# Designing a minibinder for a Spiroplasma phosphatase-domain protein

The target is a Spiroplasma protein containing a tyrosine-specific protein phosphatase domain, and the sequence here may cover only one domain of it.

Target sequence: MPRKLVIDNLAVGNQFLIPVDIENKVIISDVYFNLLCYDRTAIARKKGYLLWEHKIILKLFDYYNIDNISKITIIAGLKFLNEKVKTETTYLACYDGISQSSALAFIYLVANKVIPLLPFEEAIVYFLTNYYSLMKLNQGIYDFLKQHYPYTTLNELAQAKWKDFHG

The starting design is a 79-residue minibinder: KKIKEEDFNEEEKEELELQKELVRQLFQREENVTFKRALDVLNEVLPKDEKEREKFKEALKKWFKKEKKKVKKERKKKQ

Computed backbone of the complex, before any changes:
């Protein structure tokens, strides 16, 4: 299936099915990152993310080992979602829409208390049942999600202004 | 005047190869990829300037025709 609406303003899917009328895009892709990392129209060009007003490109964080997963990249994604999803439509994508994009959607829904505070494994099941059944996580992403659950610290770091957001 | 890949500097050649990689990824996911569909996917990464955009589109169109033929042959071998 091409894409799925997770909540009213947030859809998750693969990078090839960006809706025509979507207001904002979050794309997790090294190919997009490498194509756009020198684009001078970007508001910010950082090691783990490239920012525009209505688009953010994130480097891949699909690593088997948690130590290779960029915390700052994920916080940048969470920050962008926090700014957009409440009032504007947003499409959150990775290559296949199964792992990285769904993991970031899960972080967003937990951090914003859309998913009730449950034990971690129950929160995962709740997300799969009620919001996005396609999520599959490699060990590194799973360990990251478990270690930082319920993402209060990540969300606090995401409150900084973009100018003050340390990479 | 026709646009050829020789008219690209080294940075532009690298950019073109990455654009081709996105289209190859699209072929892996969809059975009947048109050039219009490929351009829709590339919309976020093609140059904003119309002259530069057309330069890349012409090079991509020539490559796309060859790539589509290659993909069809590879799919027949797997049947």
């Amino acid at each position: 299936m091409p894409r799925k609406l997770v909540i009213d303003n947030l859809a998750v899917g693969n990078q090839f099915l960006i809706p025509v009328d979507i207001e904002n895009k979050v794309i997790i892709s090294d190919v997009y990152f490498n194509l756009l990392c020198y684009d001078r129209t970007a508001i910010a060009r950082k090691k783990g993310y490239l920012l525009w007003e209505h688009k953010i490109i994130l480097k891949l964080f699909d690593y088997y080992n948690i130590d290779n997963i960029s915390k700052i990249t994920i916080i940048a994604g969470l920050k962008f979602l926090n700014e957009k999803v409440k009032t504007e439509t947003t499409y959150l994508a990775c290559y296949d829409g199964i792992s990285q994009s769904s993991a970031l959607a899960f972080i967003y829904l937990v951090a914003n208390k859309v998913i009730p505070l449950l034990p971690f494994e129950e929160a995962i099941v709740y997300f799969l049942t009620n919001y996005y059944s396609l999520m599959k996580l490699n060990q590194g992403i799973y360990d990251f999600l478990k270690q930082h659950y319920p993402y209060t610290t990540l969300n606090e770091l995401a409150q900084a202004k973009w100018k003050d957001f340390h990479g | 005047k026709k646009i050829k890949e020789e008219d690209f500097n080294e940075e532009e050649k690298e950019e073109l190869e990455l654009q081709k990689e996105l289209v190859r990824q699209l072929f892996q996911r969809e059975e009947n990829v048109t050039f219009k569909r490929a351009l829709d996917v590339l919309n976020e990464v093609l140059p904003k300037d119309e002259k530069e955009r057309e330069k890349f589109k012409e090079a991509l169109k020539k490559w796309f025709k060859k790539e589509k033929k290659k993909v069809k042959k590879e799919r027949k071998k797997k049947q």

The target's site combines helical residues (Val31, Tyr32, Asn34, Leu35, Leu36), loop residues (Gln15, Phe16, Leu17, Tyr95, Asp96) and strand residues (Asn14, Lys25). The binder meets it with two helices.

All structures and binding effects here are computed predictions, not measurements. Each candidate carries substitutions in the binder and is compared with the incumbent, the best design so far. Residues belong to the binder unless marked as the target's.

## Where the two helices meet the target

Problem: In which direction do lysine in place of Glu6 and leucine in place of Val45 push predicted binding?

Solution: Upward, and this candidate becomes the incumbent. Position 6, in a loop, makes no lasting contact with the target either way. On helix 2, Leu45 rests against the target's Tyr32, Leu35 and Leu36, as valine does, while Leu22 gains contact with the target's Phe16. Leucine may fill this hydrophobic patch better, but the pair alone cannot show which substitution matters.

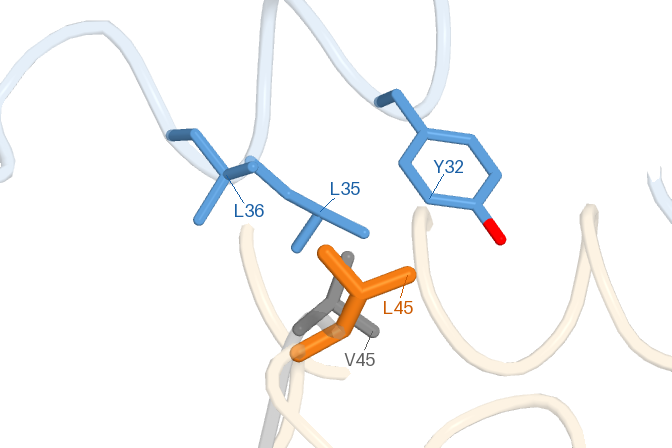
Leucine in place of Val45 beside target Tyr32, Leu35 and Leu36, with the old side chain gray, the new one orange and target residues blue. In every panel, a dashed line is a polar contact in that particular model; the text goes by what most predictions agree on, which may be fewer bonds.

Problem: Identify the impact of glycine in place of Arg29 on predicted binding strength.

Solution: Predicted strength decreases, so the incumbent stays. From helix 1, arginine stretches across the target's Asn14, Phe16, Tyr95 and Asp96, whereas glycine only grazes that Tyr95. Losing the long side chain probably leaves this surface uncovered, and glycine also tends to loosen helices.

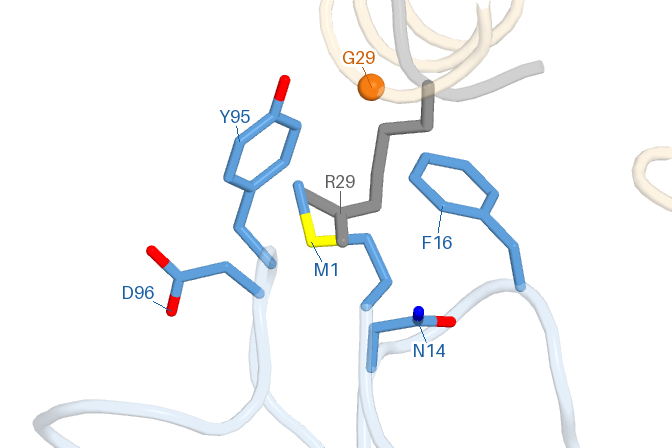
Glycine in place of Arg29, with target Asn14, Phe16, Tyr95 and Asp96.

Problem: What verdict would you give glutamate in place of Gln25?

Solution: Unfavourable; modelled binding goes down, and the candidate is dropped. Both side chains lie against the target's Phe16 and Tyr95, but glutamate loses the hydrogen bond to the target's Gln15. Contact with the target's Val31 also passes from Leu22 to Glu21. Glutamine's neutral amide, which can donate a hydrogen bond, seems to suit this aromatic setting better than a carboxylate.

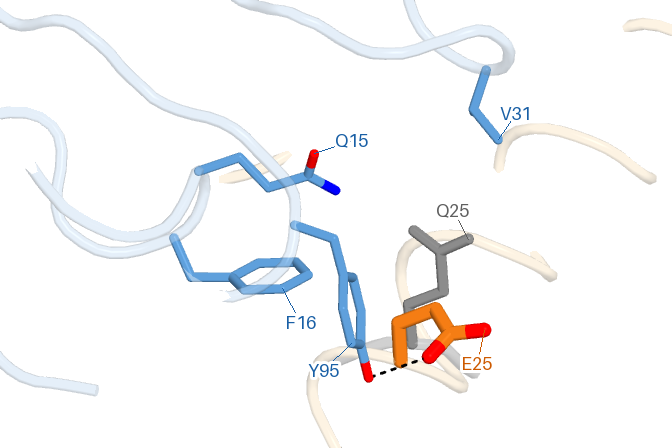
Glutamate in place of Gln25, with target Gln15, Phe16, Val31 and Tyr95.

Problem: In which direction does valine in place of Leu45 push predicted binding?

Solution: Downward, so leucine stays. Valine still meets the target's Tyr32, Leu35 and Leu36, and Glu44 gains contact with the target's Lys25, but Leu22 trades the target's Phe16 for its Leu35. Because Lys6 remains, this reversal isolates a benefit from Leu45. Its extra reach may seat both helices better.

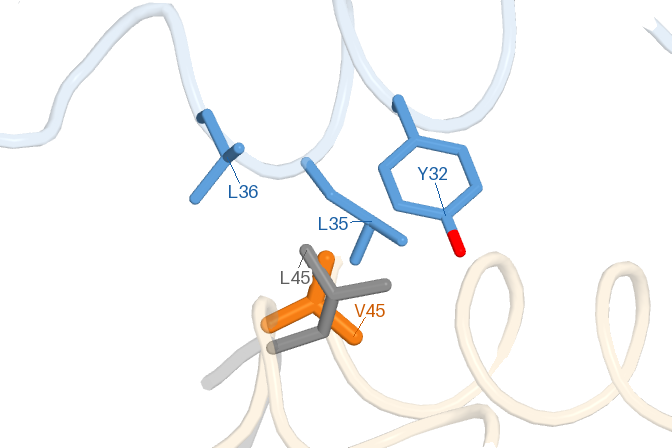
Valine in place of Leu45, with target Tyr32, Leu35 and Leu36.

## Along helix 1

Problem: Identify the impact of tyrosine in place of Gln19, with glutamate in place of Gln28, on predicted binding strength.

Solution: Predicted strength increases, and both substitutions enter the incumbent. Tyr19 keeps glutamine's contact with the target's Leu35, offering it an aromatic face. Glu28 preserves the hydrogen bond to the target's Tyr95 and now also nestles against that residue. Either could account for the gain.

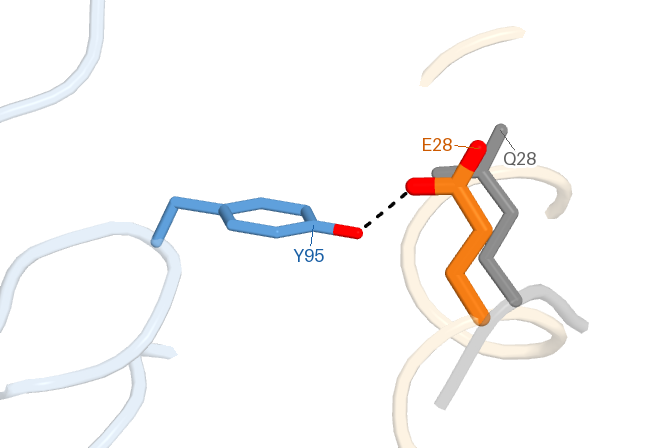
Glutamate in place of Gln28, with target Tyr95.

Problem: What verdict would you give methionine in place of Arg29?

Solution: Neutral; computed binding is about flat, and arginine is retained. Methionine covers the target's Phe16, Tyr95 and Asp96, as arginine does in this incumbent, and also reaches its Asn14. Elsewhere, Glu44 loses a salt bridge to the target's Lys55. Taken with the glycine result, this suggests that length matters more than charge at position 29.

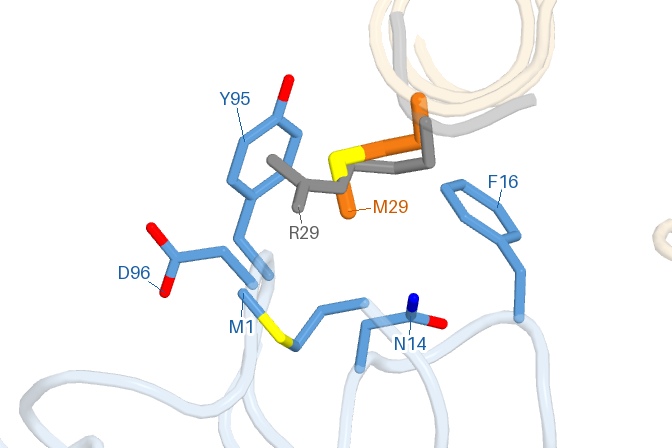
Methionine in place of Arg29, with target Asn14, Phe16, Tyr95 and Asp96.

Problem: In which direction does arginine in place of Glu15 push predicted binding?

Solution: Upward, and Arg15 is carried forward. Glutamate only brushes the target's Leu35, while arginine lies along it and hydrogen-bonds to its backbone. A long side chain tipped with hydrogen-bond donors can do both jobs, which apparently outweighs the loss of Glu44's salt bridge to the target's Lys55.

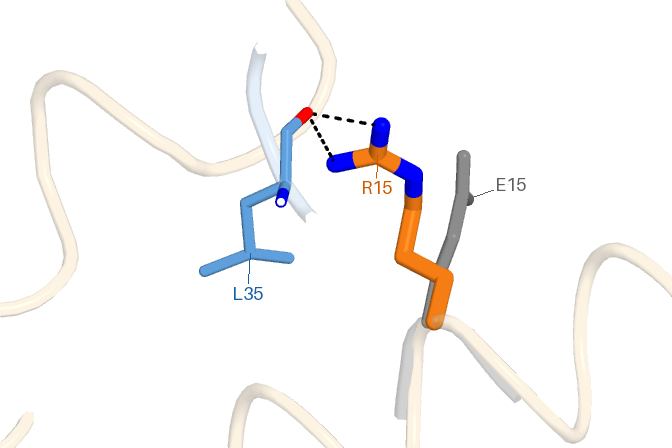
Arginine in place of Glu15, with target Leu35.

Problem: Identify the impact of isoleucine in place of Leu18 on predicted binding strength.

Solution: Predicted strength decreases sharply, and leucine stays. Leu18 fits against the target's Val31, Asn34 and Leu35, but with isoleucine the binder cannot be placed reliably. The two are isomers, so shape is the likely issue: isoleucine branches closer to the backbone. No dependable contacts are available to confirm this.

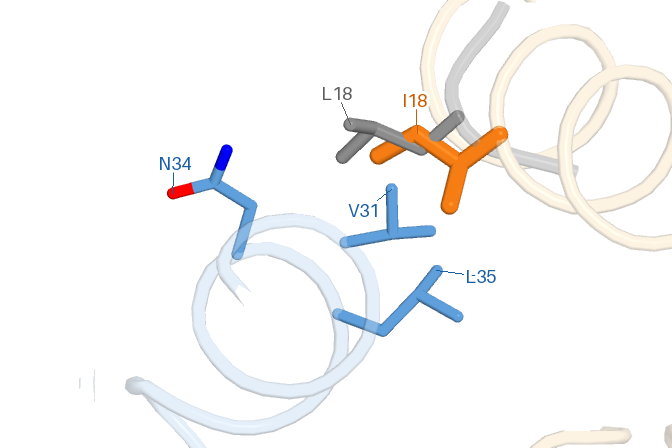
Isoleucine in place of Leu18, with target Val31, Asn34 and Leu35.

## The hydrophobic surface and its polar rim

Problem: What verdict would you give leucine in place of Arg37, with serine in place of Leu45?

Solution: Strongly unfavourable; modelled binding falls far, and neither is kept. On helix 2, Arg37 hydrogen-bonds to the backbone of the target's Phe16, whereas leucine merely skims the target's Leu17. Small, polar Ser45 loses the target's Tyr32. Helix 1 also sheds contacts at Arg15, Leu22 and Glu28, and new ones from Val41 and Glu44 do not make up for the losses. Both substitutions plausibly contribute.

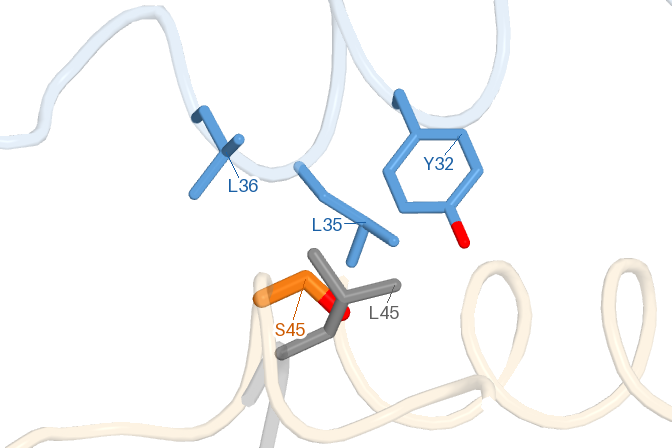
Serine in place of Leu45, with target Tyr32, Leu35 and Leu36.

Problem: In which direction do tyrosine in place of Arg15 and tryptophan in place of Leu26 push predicted binding?

Solution: Steeply downward, leaving the incumbent unchanged. The candidate has no trustworthy bound arrangement. Tyrosine may not reproduce arginine's bond to the backbone of the target's Leu35, and tryptophan may be too bulky where Leu26 meets the target's Phe16. Their effects cannot be separated.

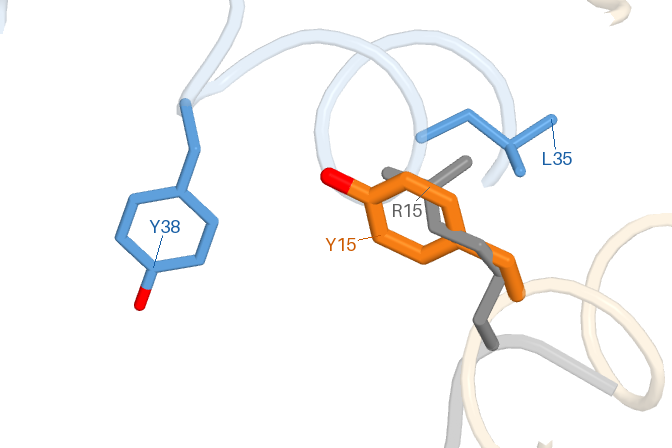
Tyrosine in place of Arg15, with target Leu35 and Tyr38.

Problem: Identify the impact of glutamate in place of Gln25, with tyrosine in place of Leu26, on predicted binding strength.

Solution: Predicted strength drops greatly, and the pair is discarded. Again the binder's placement is uncertain. Both original residues touch the target's Phe16, and Glu25 alone has already cost the hydrogen bond to the target's Gln15. The larger loss here hints that an aromatic ring at position 26 adds crowding.

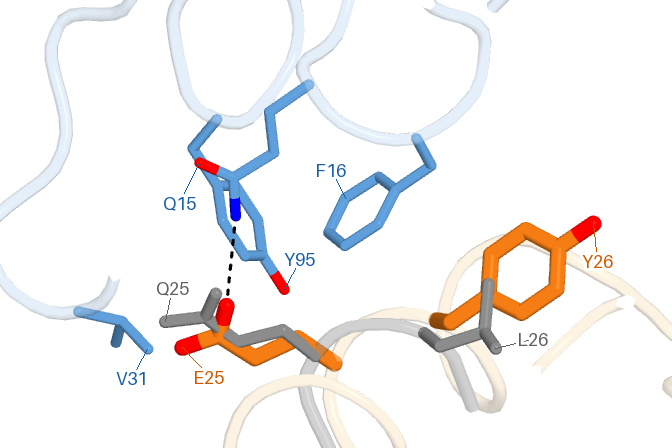
Glutamate in place of Gln25 and tyrosine in place of Leu26, with target Gln15, Phe16, Val31 and Tyr95.

Problem: What verdict would you give valine in place of Glu28, with asparagine in place of Glu44?

Solution: Very unfavourable; expected binding goes well down, so the incumbent stands. Valine cannot hydrogen-bond to the target's Tyr95 and hardly reaches it. Uncharged Asn44 gives up the salt bridge to the target's Lys25 and finds no stable partner. Leu22 also leaves the target's Phe16, although Arg29 gains its Asn14. Removing polar links from both helices together may explain the drop.

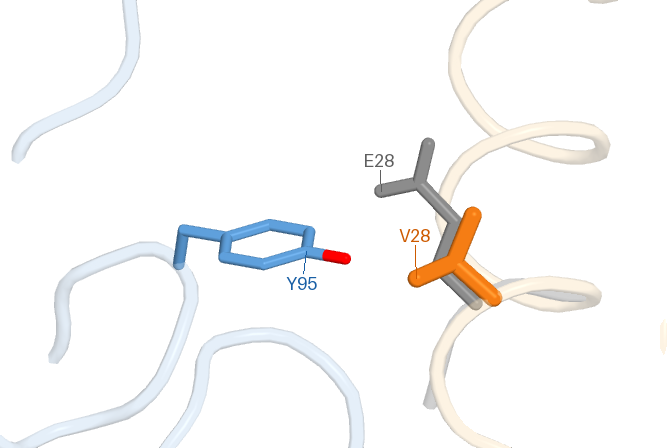
Valine in place of Glu28, with target Tyr95.

Problem: In which direction do alanine in place of Arg37 and valine in place of Leu45 push predicted binding?

Solution: Far downward, and neither is adopted. Alanine loses the backbone hydrogen bond to the target's Phe16. Val45 keeps leucine's partners and Glu44 gains contacts, but Leu22 slips off the target's Phe16 and Glu28 sits less closely against its Tyr95. Val45 alone causes a smaller loss in an earlier incumbent, suggesting that Arg37 matters too.

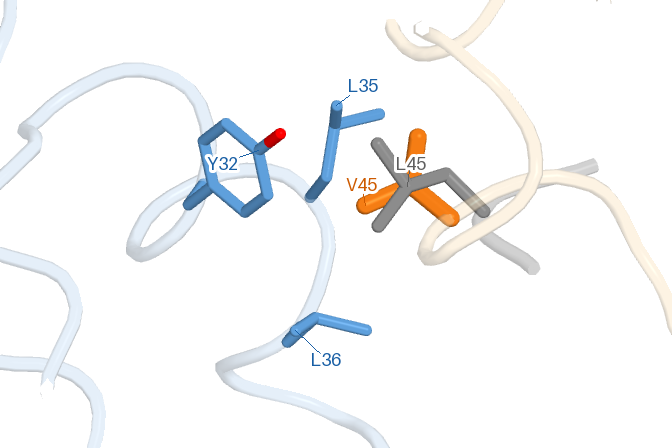
Valine in place of Leu45, with target Tyr32, Leu35 and Leu36.

Problem: Identify the impact of asparagine in place of Arg29, with lysine in place of Leu45, on predicted binding strength.

Solution: Predicted strength decreases greatly, and the incumbent remains. No credible docking emerges. Asparagine may be too short to span the target's Phe16, Tyr95 and Asp96, while lysine would bring a charge into the hydrophobic patch at position 45. Either could be responsible.

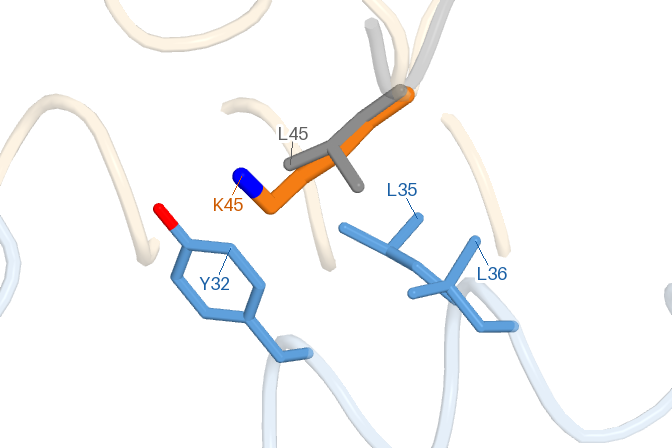
Lysine in place of Leu45, laid onto the earlier design's pose, with target Tyr32, Leu35 and Leu36.

## Around the target's aromatic residues and Leu35

Problem: What verdict would you give arginine in place of Glu28, with phenylalanine in place of Leu45?

Solution: Neutral; modelled binding is roughly level, and the incumbent is kept. Arg28 loses the hydrogen bond to the target's Tyr95, while Phe45 retains the target's Tyr32, Leu35 and Leu36. Glu44 switches its salt bridge from the target's Lys25 to its Lys55, and Arg15 no longer lies against the target's Leu35. The patch seems to accept a larger hydrophobic residue, though opposing effects may cancel.

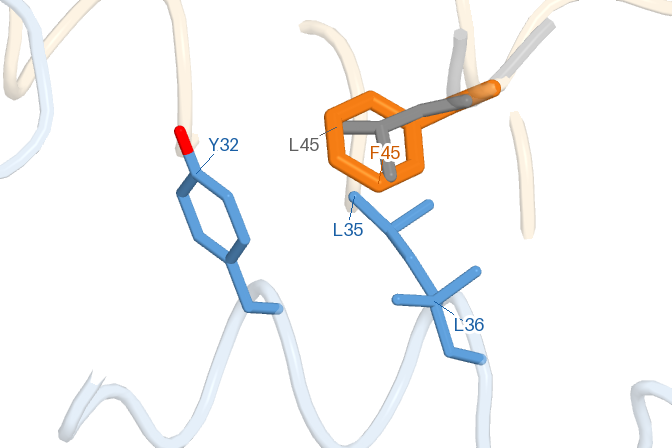
Phenylalanine in place of Leu45, with target Tyr32, Leu35 and Leu36.

Problem: In which direction do phenylalanine in place of Leu22 and asparagine in place of Glu28 push predicted binding?

Solution: Nowhere much; it stays about level, and neither is carried forward. Phe22 keeps the target's Phe16, Val31 and Tyr32 and extends to its Gln15. The shorter Asn28 loses the hydrogen bond to the target's Tyr95. Either that bond contributes little, or the added ring compensates.

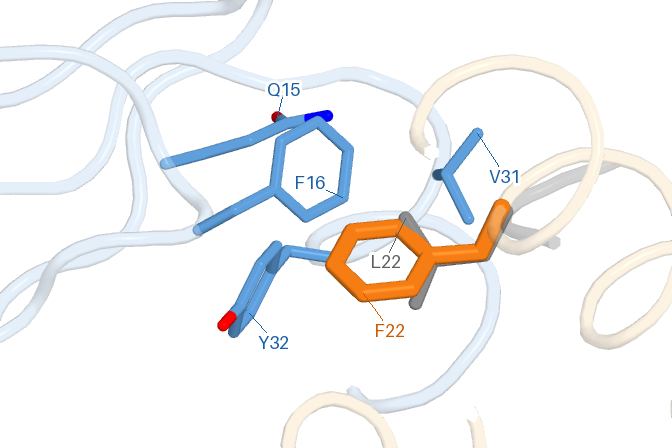
Phenylalanine in place of Leu22, with target Gln15, Phe16, Val31 and Tyr32.

Problem: Identify the impact of isoleucine in place of Arg15, with proline in place of Arg29, on predicted binding strength.

Solution: Predicted strength falls steeply, so both arginines stay. Isoleucine loses the backbone hydrogen bond to the target's Leu35 and scarcely contacts that residue. Proline keeps the target's Phe16 but abandons its Tyr95 and Asp96, and may distort the helix. Helix 1 probably loses its grip at both ends of its binding face.

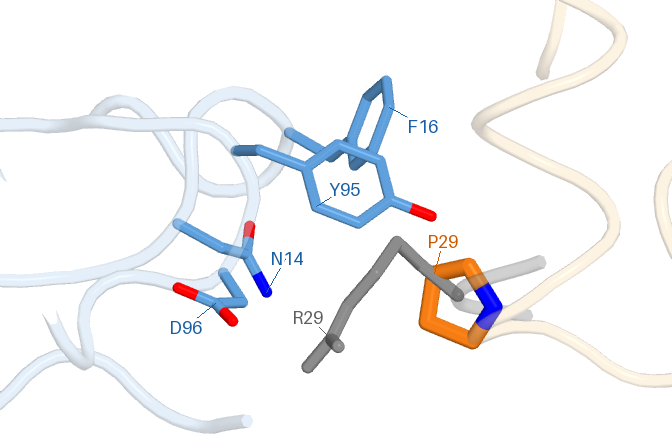
Proline in place of Arg29, with target Asn14, Phe16, Tyr95 and Asp96.

Problem: What verdict would you give glutamate in place of Arg15, with isoleucine in place of Arg37?

Solution: Strongly unfavourable; computed binding goes far down, and the incumbent holds. The complex cannot be modelled with confidence. Neither new side chain can donate the hydrogen bonds that the arginines make to the target's backbone at Leu35 and Phe16, a plausible combined cause.

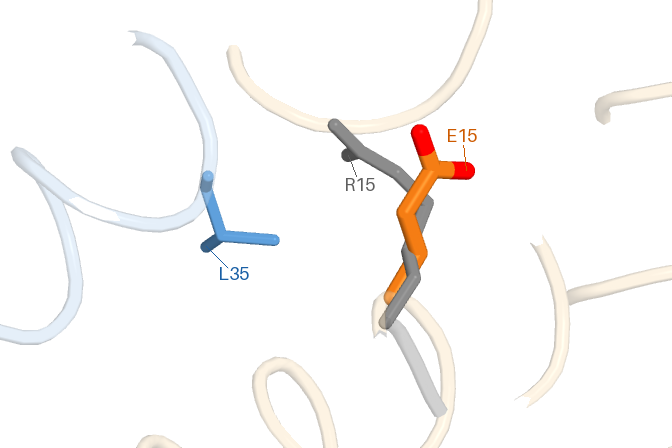
Glutamate in place of Arg15, with target Leu35.

## The whole interface

The best design carries Lys6, Arg15, Tyr19, Glu28 and Leu45. It is predicted to bind far better than the starting design, and its interface is modelled with confidence.

Final sequence: KKIKEKDFNEEEKERLELYKELVRQLFEREENVTFKRALDVLNELLPKDEKEREKFKEALKKWFKKEKKKVKKERKKKQ

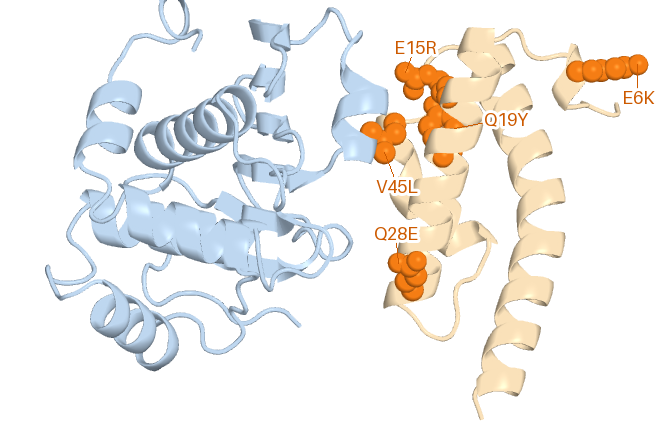
The final complex, with the target pale blue, the binder pale orange and side chains that differ from the start as orange spheres.

The predictions favour a hydrophobic centre, with Leu18, Tyr19, Leu22, Leu26, Val41 and Leu45 covering the target's Phe16, Val31, Tyr32, Leu35 and Leu36. Position 18 prefers leucine to isoleucine, and position 45 prefers it to valine. Phenylalanine appears tolerable at 22 or 45, though it is seen only alongside a second substitution.

Around that centre, they favour Arg15 and Arg37 as donors to the target's backbone, neutral Gln25 facing the target's Gln15, and a long side chain, arginine or methionine, at 29. Glu28 and Glu44 supply polar links to the target's Tyr95 and Lys25, with less certain individual value.

They argue against isoleucine at 18, glutamate at 15 or 25, glycine at 29 and valine at 45. On evidence from paired substitutions only, they also discourage aromatics at 26, asparagine or proline at 29, polar or charged residues at 45, and giving up Arg37.